The target was a DNA-binding helix-turn-helix protein from Leptospira.

Target sequence: MDKDKRTRLKIILEYLKEEKGLNQGQVATMIGLTSGAVTKMLKNERAITNKTMLLFEHIHDISFEWFMSGFGEMILKKKGAIRSTDSNRELFQKILKRKGMIKLLESLLNLTDSQLSAVKNIVDNFKN

Starting nanobody, numbered sequentially along the chain: EVQLVESGGGLVQAGGSLRLSCVASGINVEKNLMAWYRQPPGNERDWVATIFGRTLVYADSVKGRFTVSRDNAKNTLYLQMNSLEPEDTATYYCWDQKNSIWGQGTLVTVSS

Here is the predicted structure of the unmutated complex.
């Protein structure tokens, strides 16, 4: 499990407590988890999956990109504020709704840049 | 143009205290997620503490002993370290998450 993701989860939980008044149980329940599941994630006893990070984005406005990688803004701005962020949010919502897409993306994240480019070309050819 | 400059490190006896400073330019410490990391000799950098707005988060190993704060007027981040232990010996780094920029580090040595 990525040690940095566990640290970012700690930051997320404290942020939601301080800024939204949500305790860990409330945060977990809103994304379909128990408080105990979140505790296990914090203790490195349960993986922080891409599904979990996307649920944090959809429900708690925590950027998937930031949660995954540490890059970019932690908190998604409300709609209409940032055009590129709005496009990424729509994309991530479509990803969440599509069966099997999260597992596909997990596989793609393991590729080199050149491998990913090759996959992109194959995908583009299907659309033609 | 973004720079972070740490200072305040030095040699201190176990049980002692130090305050580290991180002076920032080209960024706004008030608005950004800022953090302290440390790198013990021969080891990886480890997260120490984060400050983001009113949110303060600490690694378990330092909670209760270290306090992160900032002075927005001076655009400066602080790490107050109390009850220091030899295991706290490390180079301490300030980090700006938005730009992924590190300072040069300041060495803290805690003698027994």
């Amino acid at each position: 499990m990525d040690k940095d993701k566990r640290t970012r989860l700690k930051i997320i939980l404290e942020y939601l407590k301080e800024e939204k008044g949500l305790n860990q149980g409330q945060v977990a329940t809103m994304i379909g988890l128990t408080s105990g599941a979140v505790t296990k994630m914090l203790k490195n006893e349960r993986a922080i999956t891409n599904k979990t990070m996307l649920l944090f984005e959809h429900i708690h406005d925590i950027s998937f990109e930031w949660f995954m990688s540490g890059f970019g803004e932690m908190i998604l701005k409300k709609k209409g504020a940032i055009r590129s962020t709005d496009s990424n949010r729509e994309l991530f919502q479509k990803i969440l709704k599509r069966k099997g897409m999260i597992k596909l993306l997990e596989s793609l994240l393991n590729l080199t840049d050149s491998q990913l480019s090759a996959v992109k070309n194959i995908v583009d050819n299907f659309k033609n | 143009e973004v720079q972070l400059v740490e200072s305040g490190g030095g040699l201190v006896q176990a049980g002692g205290s130090l305050r580290l400073s991180c002076v920032a330019s080209g960024i706004n410490v008030e608005k950004n997620l800022m953090a302290w990391y440390r790198q013990p000799p021969g080891n990886e950098r480890d997260w120490v503490a984060t400050i983001f707005g009113r949110t303060l988060v600490y690694a378990d190993s330092v909670k209760g002993r270290f306090t992160v704060s900032r002075d927005n007027a001076k655009n400066t981040l602080y790490l107050q370290m109390n009850s220091l232990e030899p295991e706290d010996t490390a180079t301490y780094y300030c980090w700006d998450q938005k730009n992924s920029i590190w300072g040069q580090g300041t060495l803290v040595t805690v003698s027994s």

All structures and binding changes here were computed, and none was observed in an experiment.

With R54->L and Y58->N, the nanobody was predicted to hold the target far less firmly. In CDR2, R54 had formed a salt bridge with target E19 and a hydrogen bond to the E18 backbone, neither of which a leucine side chain can make. Binder Y58 had only grazed target K10. The mutant had no reliable pose, so the starting design remained the template for further substitutions.

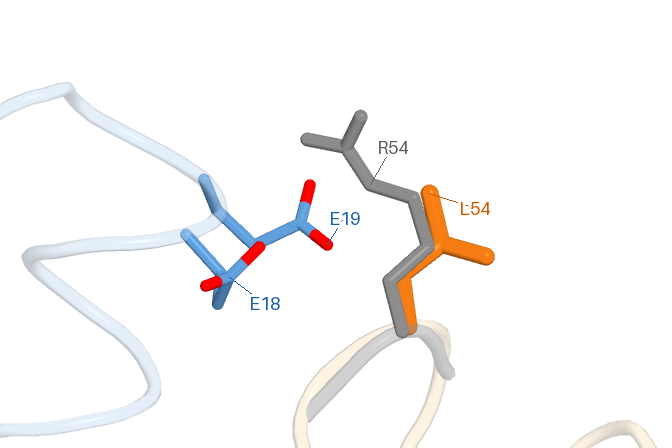
R54->L overlaid on the template pose near target E18 and E19, with the old side chain gray, the new one orange and the target blue. Throughout, dashed lines are the polar contacts of just the one model drawn; the discussion ignores those that don't recur across predictions.

Given L33->I and V57->E, the model expected sharply diminished binding. Binder L33, in CDR1, had brushed target I11, W66 and M74, while V57 had rested against K10, I11 and E14. No convincing pose emerged, but a negative charge beside the target's greasy I11 and acidic E14 was a plausible problem.

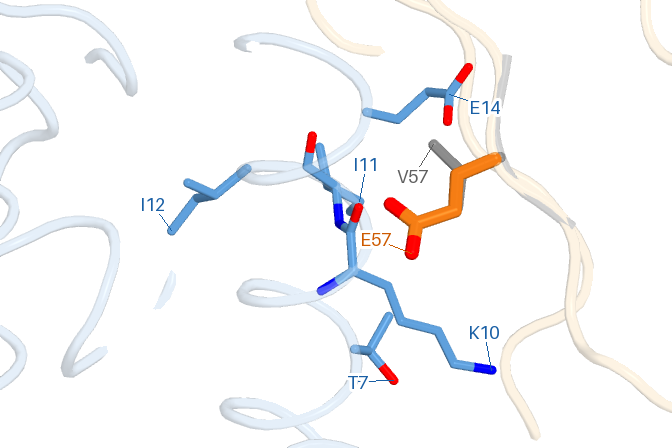
V57->E overlaid on the template pose near target K10, I11 and E14.

After Y58->K, predicted affinity fell below the template's. The tyrosine's faint contact with target K10 gave way to a lysine with no steady partner. Like charges may have repelled, though the contacts offered little explanation.

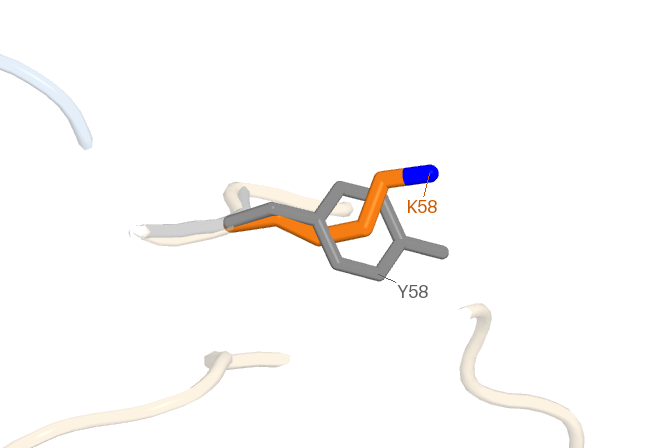
Y58->K, with the old binder overlaid on the new pose and no target residue close enough to draw.

With R54->Q and S100->V, the modelled grip was much weaker, and the pose was uncertain. Glutamine could not replace the arginine's salt bridge to target E19, and valine removed a hydroxyl from CDR3 beside target F71. Either change could have been responsible.

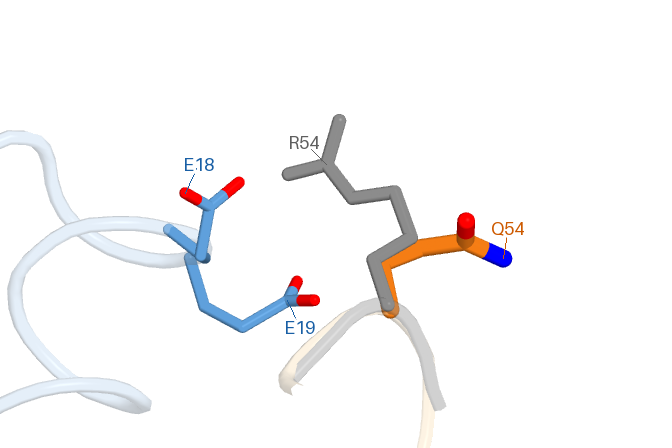
R54->Q overlaid on the template pose near target E18 and E19.

Given Q97->S, binding was expected to improve. This CDR3 glutamine had leaned on target W66 and hydrogen-bonded to the backbone of G70 and G72. Serine kept those bonds and added one to W66, plus a backbone-to-backbone bond with G72. Binder L33 and K98 also gained packing against target M74 and E73, respectively, suggesting that the shorter side chain let the surfaces settle closer. This mutant became the template.

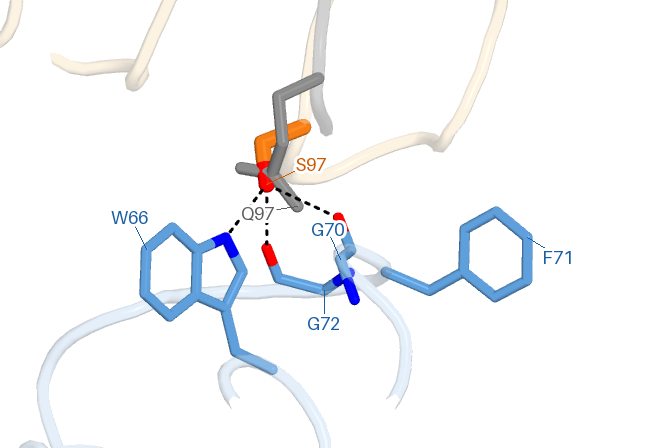
Q97->S beside target W66, G70, F71 and G72.

After R54->N and S100->N, the nanobody lost predicted affinity. Short, neutral N54 scarcely reached target E19, giving up both the salt bridge and the bond to E18. Binder N100 lay against target F71 as serine had, which made position 54 the likelier culprit.

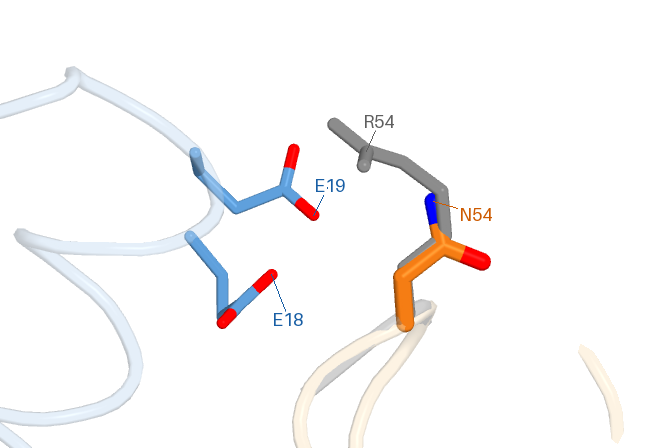
R54->N beside target E18 and E19.

With F52->L, the nanobody was predicted to hold on about as firmly as before. In CDR2, leucine retained the phenylalanine's contacts with target Y15 and M74 but lost I75. This hydrophobic patch apparently did not require an aromatic ring, and the template stayed unchanged.

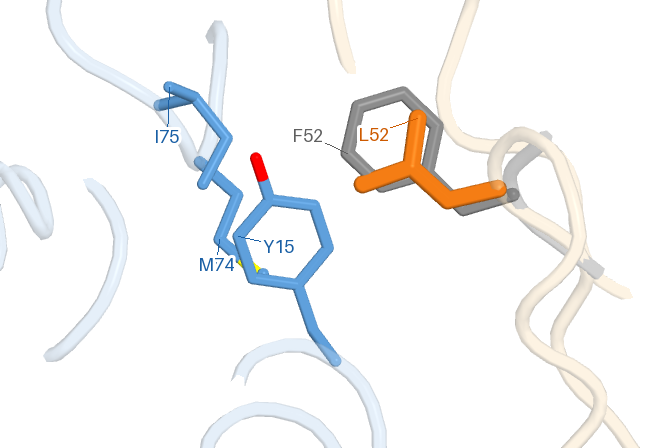
F52->L beside target Y15, M74 and I75.

Given F52->L together with S100->N, the model expected improved binding. Since the leucine alone had made little difference, the asparagine or the pairing probably mattered. The contacts did not show why: L52 now packed against only Y15 on the target, N100 still met target F71, and binder S97 lost its bond to target G70. Both substitutions entered the template.

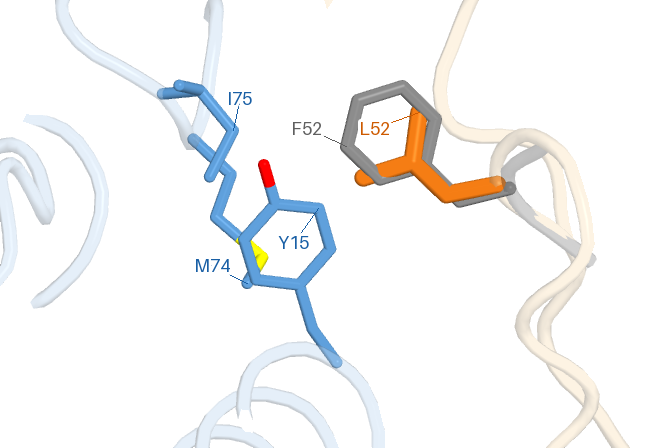
F52->L in the double mutant, beside target Y15, M74 and I75.

After L33->Y and N100->M, computed affinity dropped. Tyrosine added target I11 to the leucine's contacts with W66 and M74, methionine stayed against target F71, and binder R54 and T55 gained contacts with target E19. However, binder S97 lost its bond to target W66, and W95 came away from target G70. The bulkier side chains may have unseated CDR3.

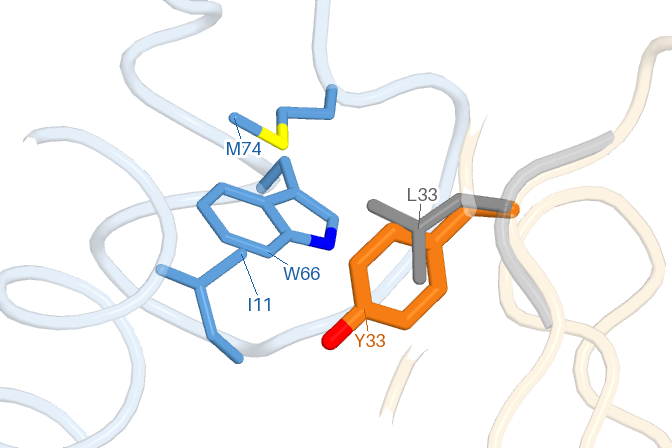
L33->Y near target I11, W66 and M74, with the old binder overlaid on the new pose.

With T55->R and A59->L, the predicted hold was far weaker, and no dependable pose was found. Binder T55 had sat against target E14 and Y15, while A59 had just skimmed K10. Both CDR2 replacements were larger, so crowding against the target helix may have outweighed any attraction between arginine and E14.

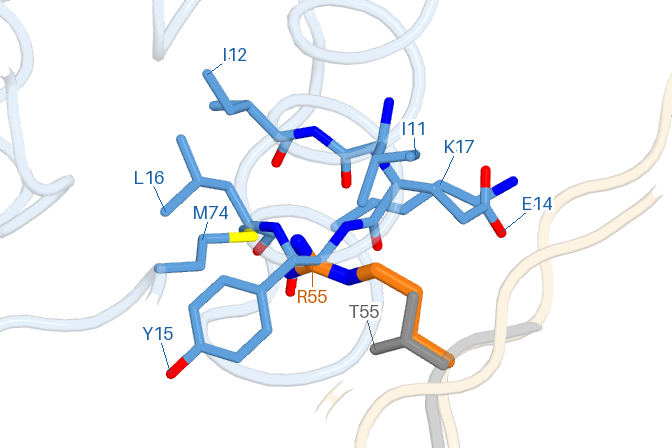
T55->R overlaid on the template pose near target residues including E14 and Y15.

Given G53->Y and L56->R, modelled binding improved. In CDR2, a glycine with no steady contact became a ring packed against target Y15, while R56 only grazed target E14, as leucine had. Binder R54 gained packing against target E19, and T55 gained two hydrogen bonds to it. The ring offered the more visible explanation, although arginine's charge might also have suited this acidic surface. Both were carried into the template.

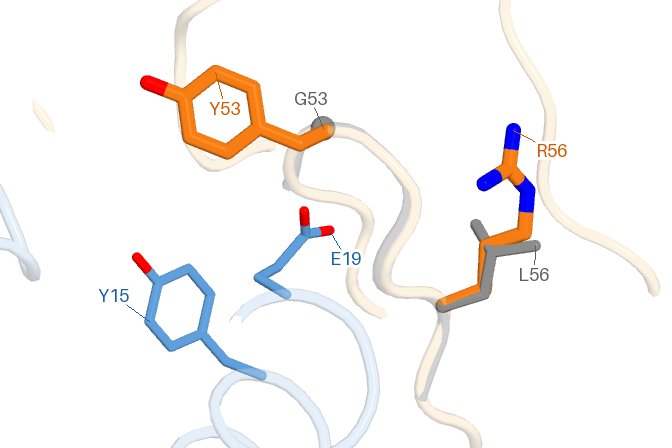
G53->Y and L56->R, with target Y15 and E19.

After L33->Y and S97->D, predicted affinity fell steeply, leaving no trustworthy pose. Binder L33 had packed against target W66 and M74, and S97 had bonded to W66 and G72. Adding both bulk and charge around the same tryptophan may have been too much.

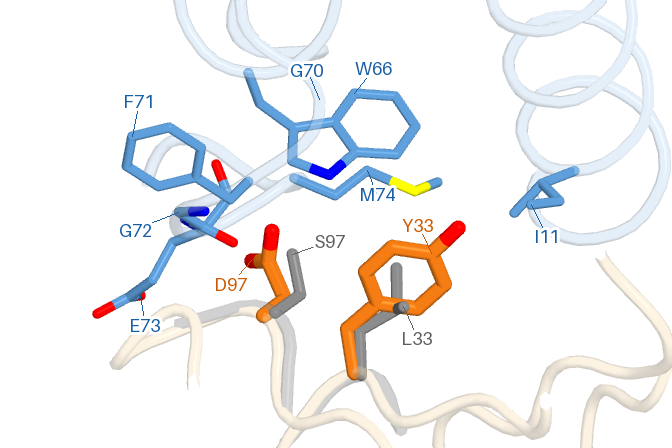
L33->Y and S97->D overlaid on the template pose near target W66, G72 and M74.

With N100->S, the nanobody was predicted to hold the target less firmly. Serine still touched target F71, and binder S97 even regained its bond to target G70. This reversal isolated a preference for asparagine, though the contacts did not account for it.

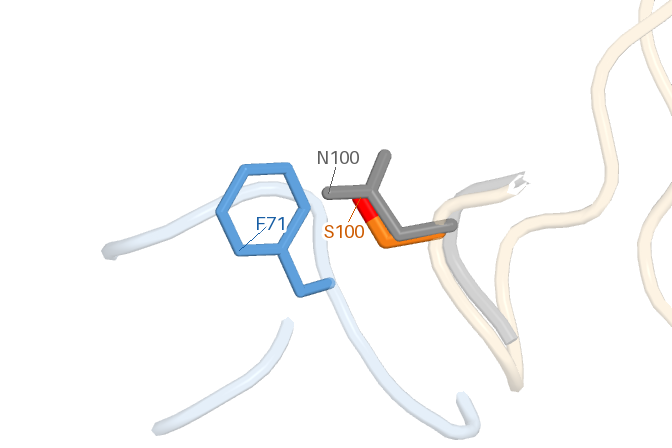
N100->S beside target F71.

Given Y53->T and R54->F, the model expected greatly diminished binding. Threonine traded packing against target Y15 for a hydrogen bond to E19. Phenylalanine kept the packing and backbone bond with target E19 but lost the salt bridge and the bond to E18. Staying near the glutamate seemed a poor substitute for pairing with its charge.

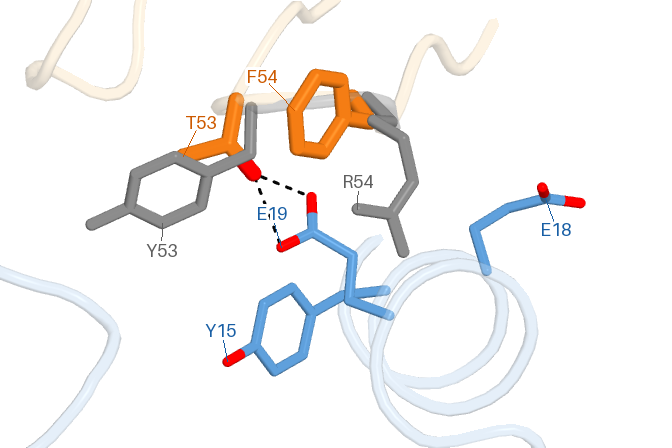
Y53->T and R54->F beside target Y15, E18 and E19.

After N100->I, the loss in computed affinity was large. Isoleucine might seem a natural partner for target F71, and it packed there as asparagine had, but binder S97 lost its bond to target W66. The branched, nonpolar side chain may have shifted CDR3.

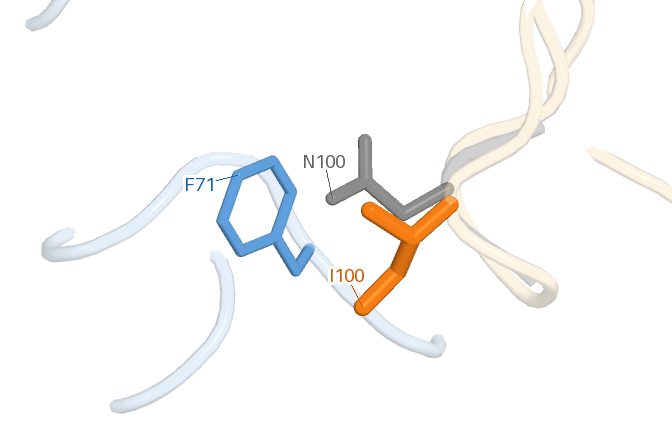
N100->I beside target F71.

With Y53->R and N100->L, the modelled grip loosened greatly. Position 53 left target Y15 to lie against E19 without forming a salt bridge, and binder T55 lost its backbone bond to that glutamate. L100 kept contact with target F71, but the bond from binder S97 to target W66 vanished, as it had with methionine and isoleucine.

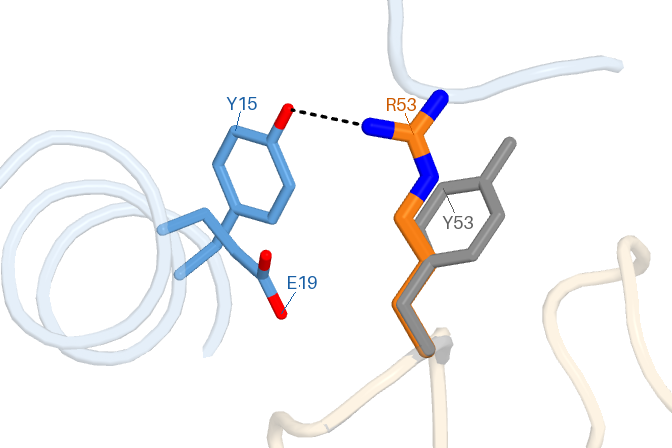
Y53->R near target Y15 and E19, with the old binder overlaid on the new pose.

Given Y53->L and S97->Q, binding was expected to be much poorer. Leucine also abandoned target Y15 for E19. Glutamine reached target G70 but gave up the bond to W66 and the backbone-to-backbone bond with G72. Binder L33, W47 and W95 lost packing against target M74, I11 and G70, respectively, consistent with the longer side chain propping the surfaces apart.

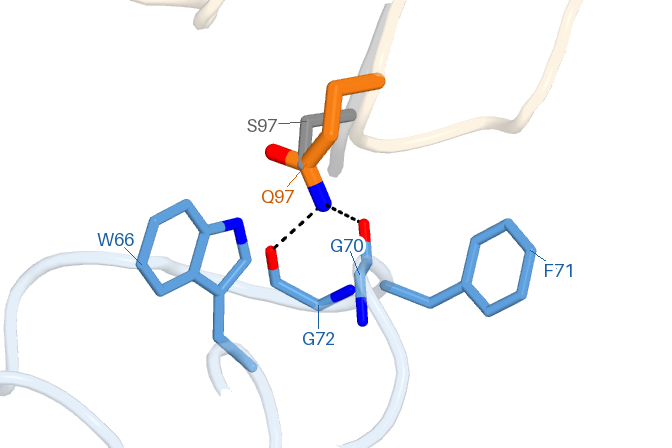
S97->Q beside target W66, G70, F71 and G72.

After L52->I and Y53->F, predicted affinity was roughly level with the template's. Isoleucine switched from target Y15 to M74, phenylalanine stayed on Y15, and binder T55 picked up contact with target E18. The tyrosine's hydroxyl therefore looked dispensable. Neither substitution was kept.

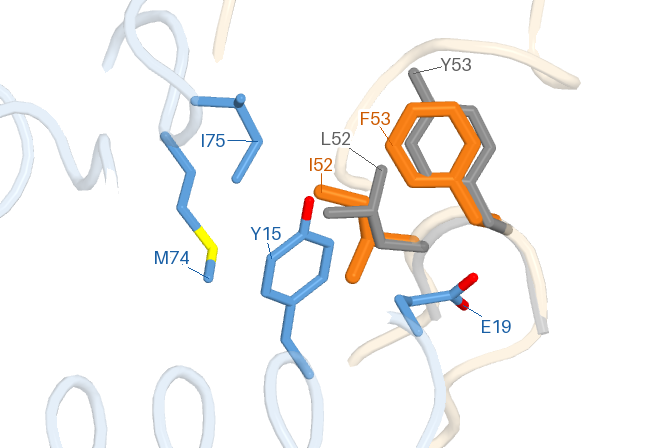
L52->I and Y53->F beside target Y15, E19, M74 and I75.

With K31->D and S97->D, the nanobody was predicted to bind less firmly. Position 31, in CDR1, had no steady contact either way. D97 preserved the serine's bonds to target W66 and G72 and added packing against F71, but binder L33 lost touch with W66. Burying a charge, or making the binder more negative near an acidic surface, could have been the cost.

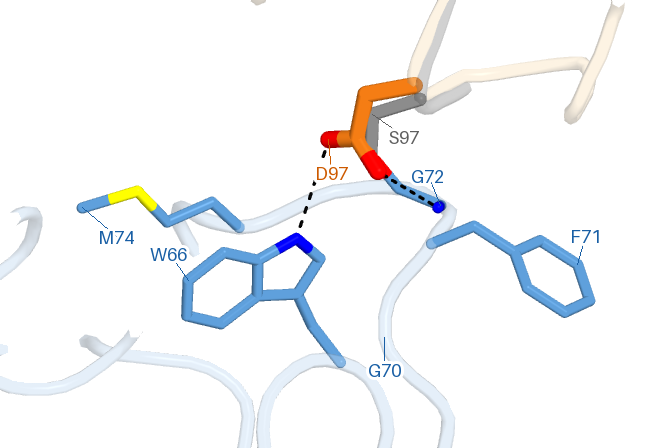
S97->D beside target W66, G70, F71, G72 and M74.

The best design carried F52->L, G53->Y, L56->R, Q97->S and S100->N. It had a confidently modelled interface and was predicted to bind far better than the starting nanobody.

Final sequence: EVQLVESGGGLVQAGGSLRLSCVASGINVEKNLMAWYRQPPGNERDWVATILYRTRVYADSVKGRFTVSRDNAKNTLYLQMNSLEPEDTATYYCWDSKNNIWGQGTLVTVSS

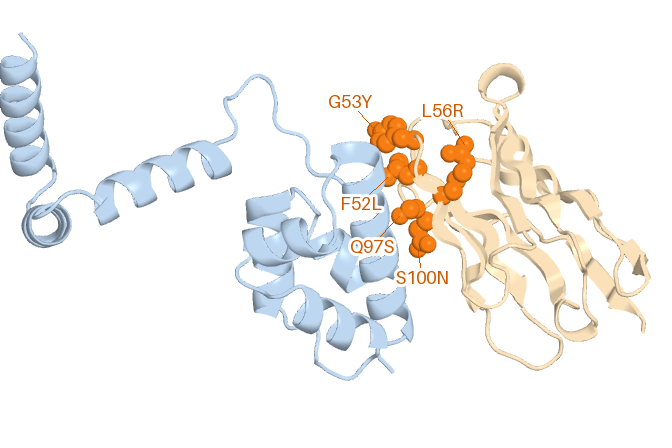
The final complex, with the target pale blue, the binder pale orange and the substituted side chains as orange spheres.

Along the target's helix, the predictions favored binder R54 paired with target E19, an aromatic ring at binder 53 against target Y15, and a hydrophobic residue at binder 52. Compact T55 and V57 lay against this helix too. Framework residues, never varied, completed that side: binder D46 and D60 formed salt bridges with target K3 and K10, while W47, helped by CDR2's T50, covered target I11.

Around the target's W66 and the loop from G70 to M74, the predictions favored small, neutral, polar side chains: serine at binder 97 for hydrogen bonds to W66 and G72, and asparagine at binder 100 beside F71. Binder L33 and W95 supplied packing, and K98 paired with target E73.

The model argued against lysine at binder 58, glutamine at 97 and hydrophobic residues at 100. Removing the charge at 54 or the ring at 53, enlarging 33, and placing aspartate at 97 also looked unfavorable, although those changes were only tested alongside others.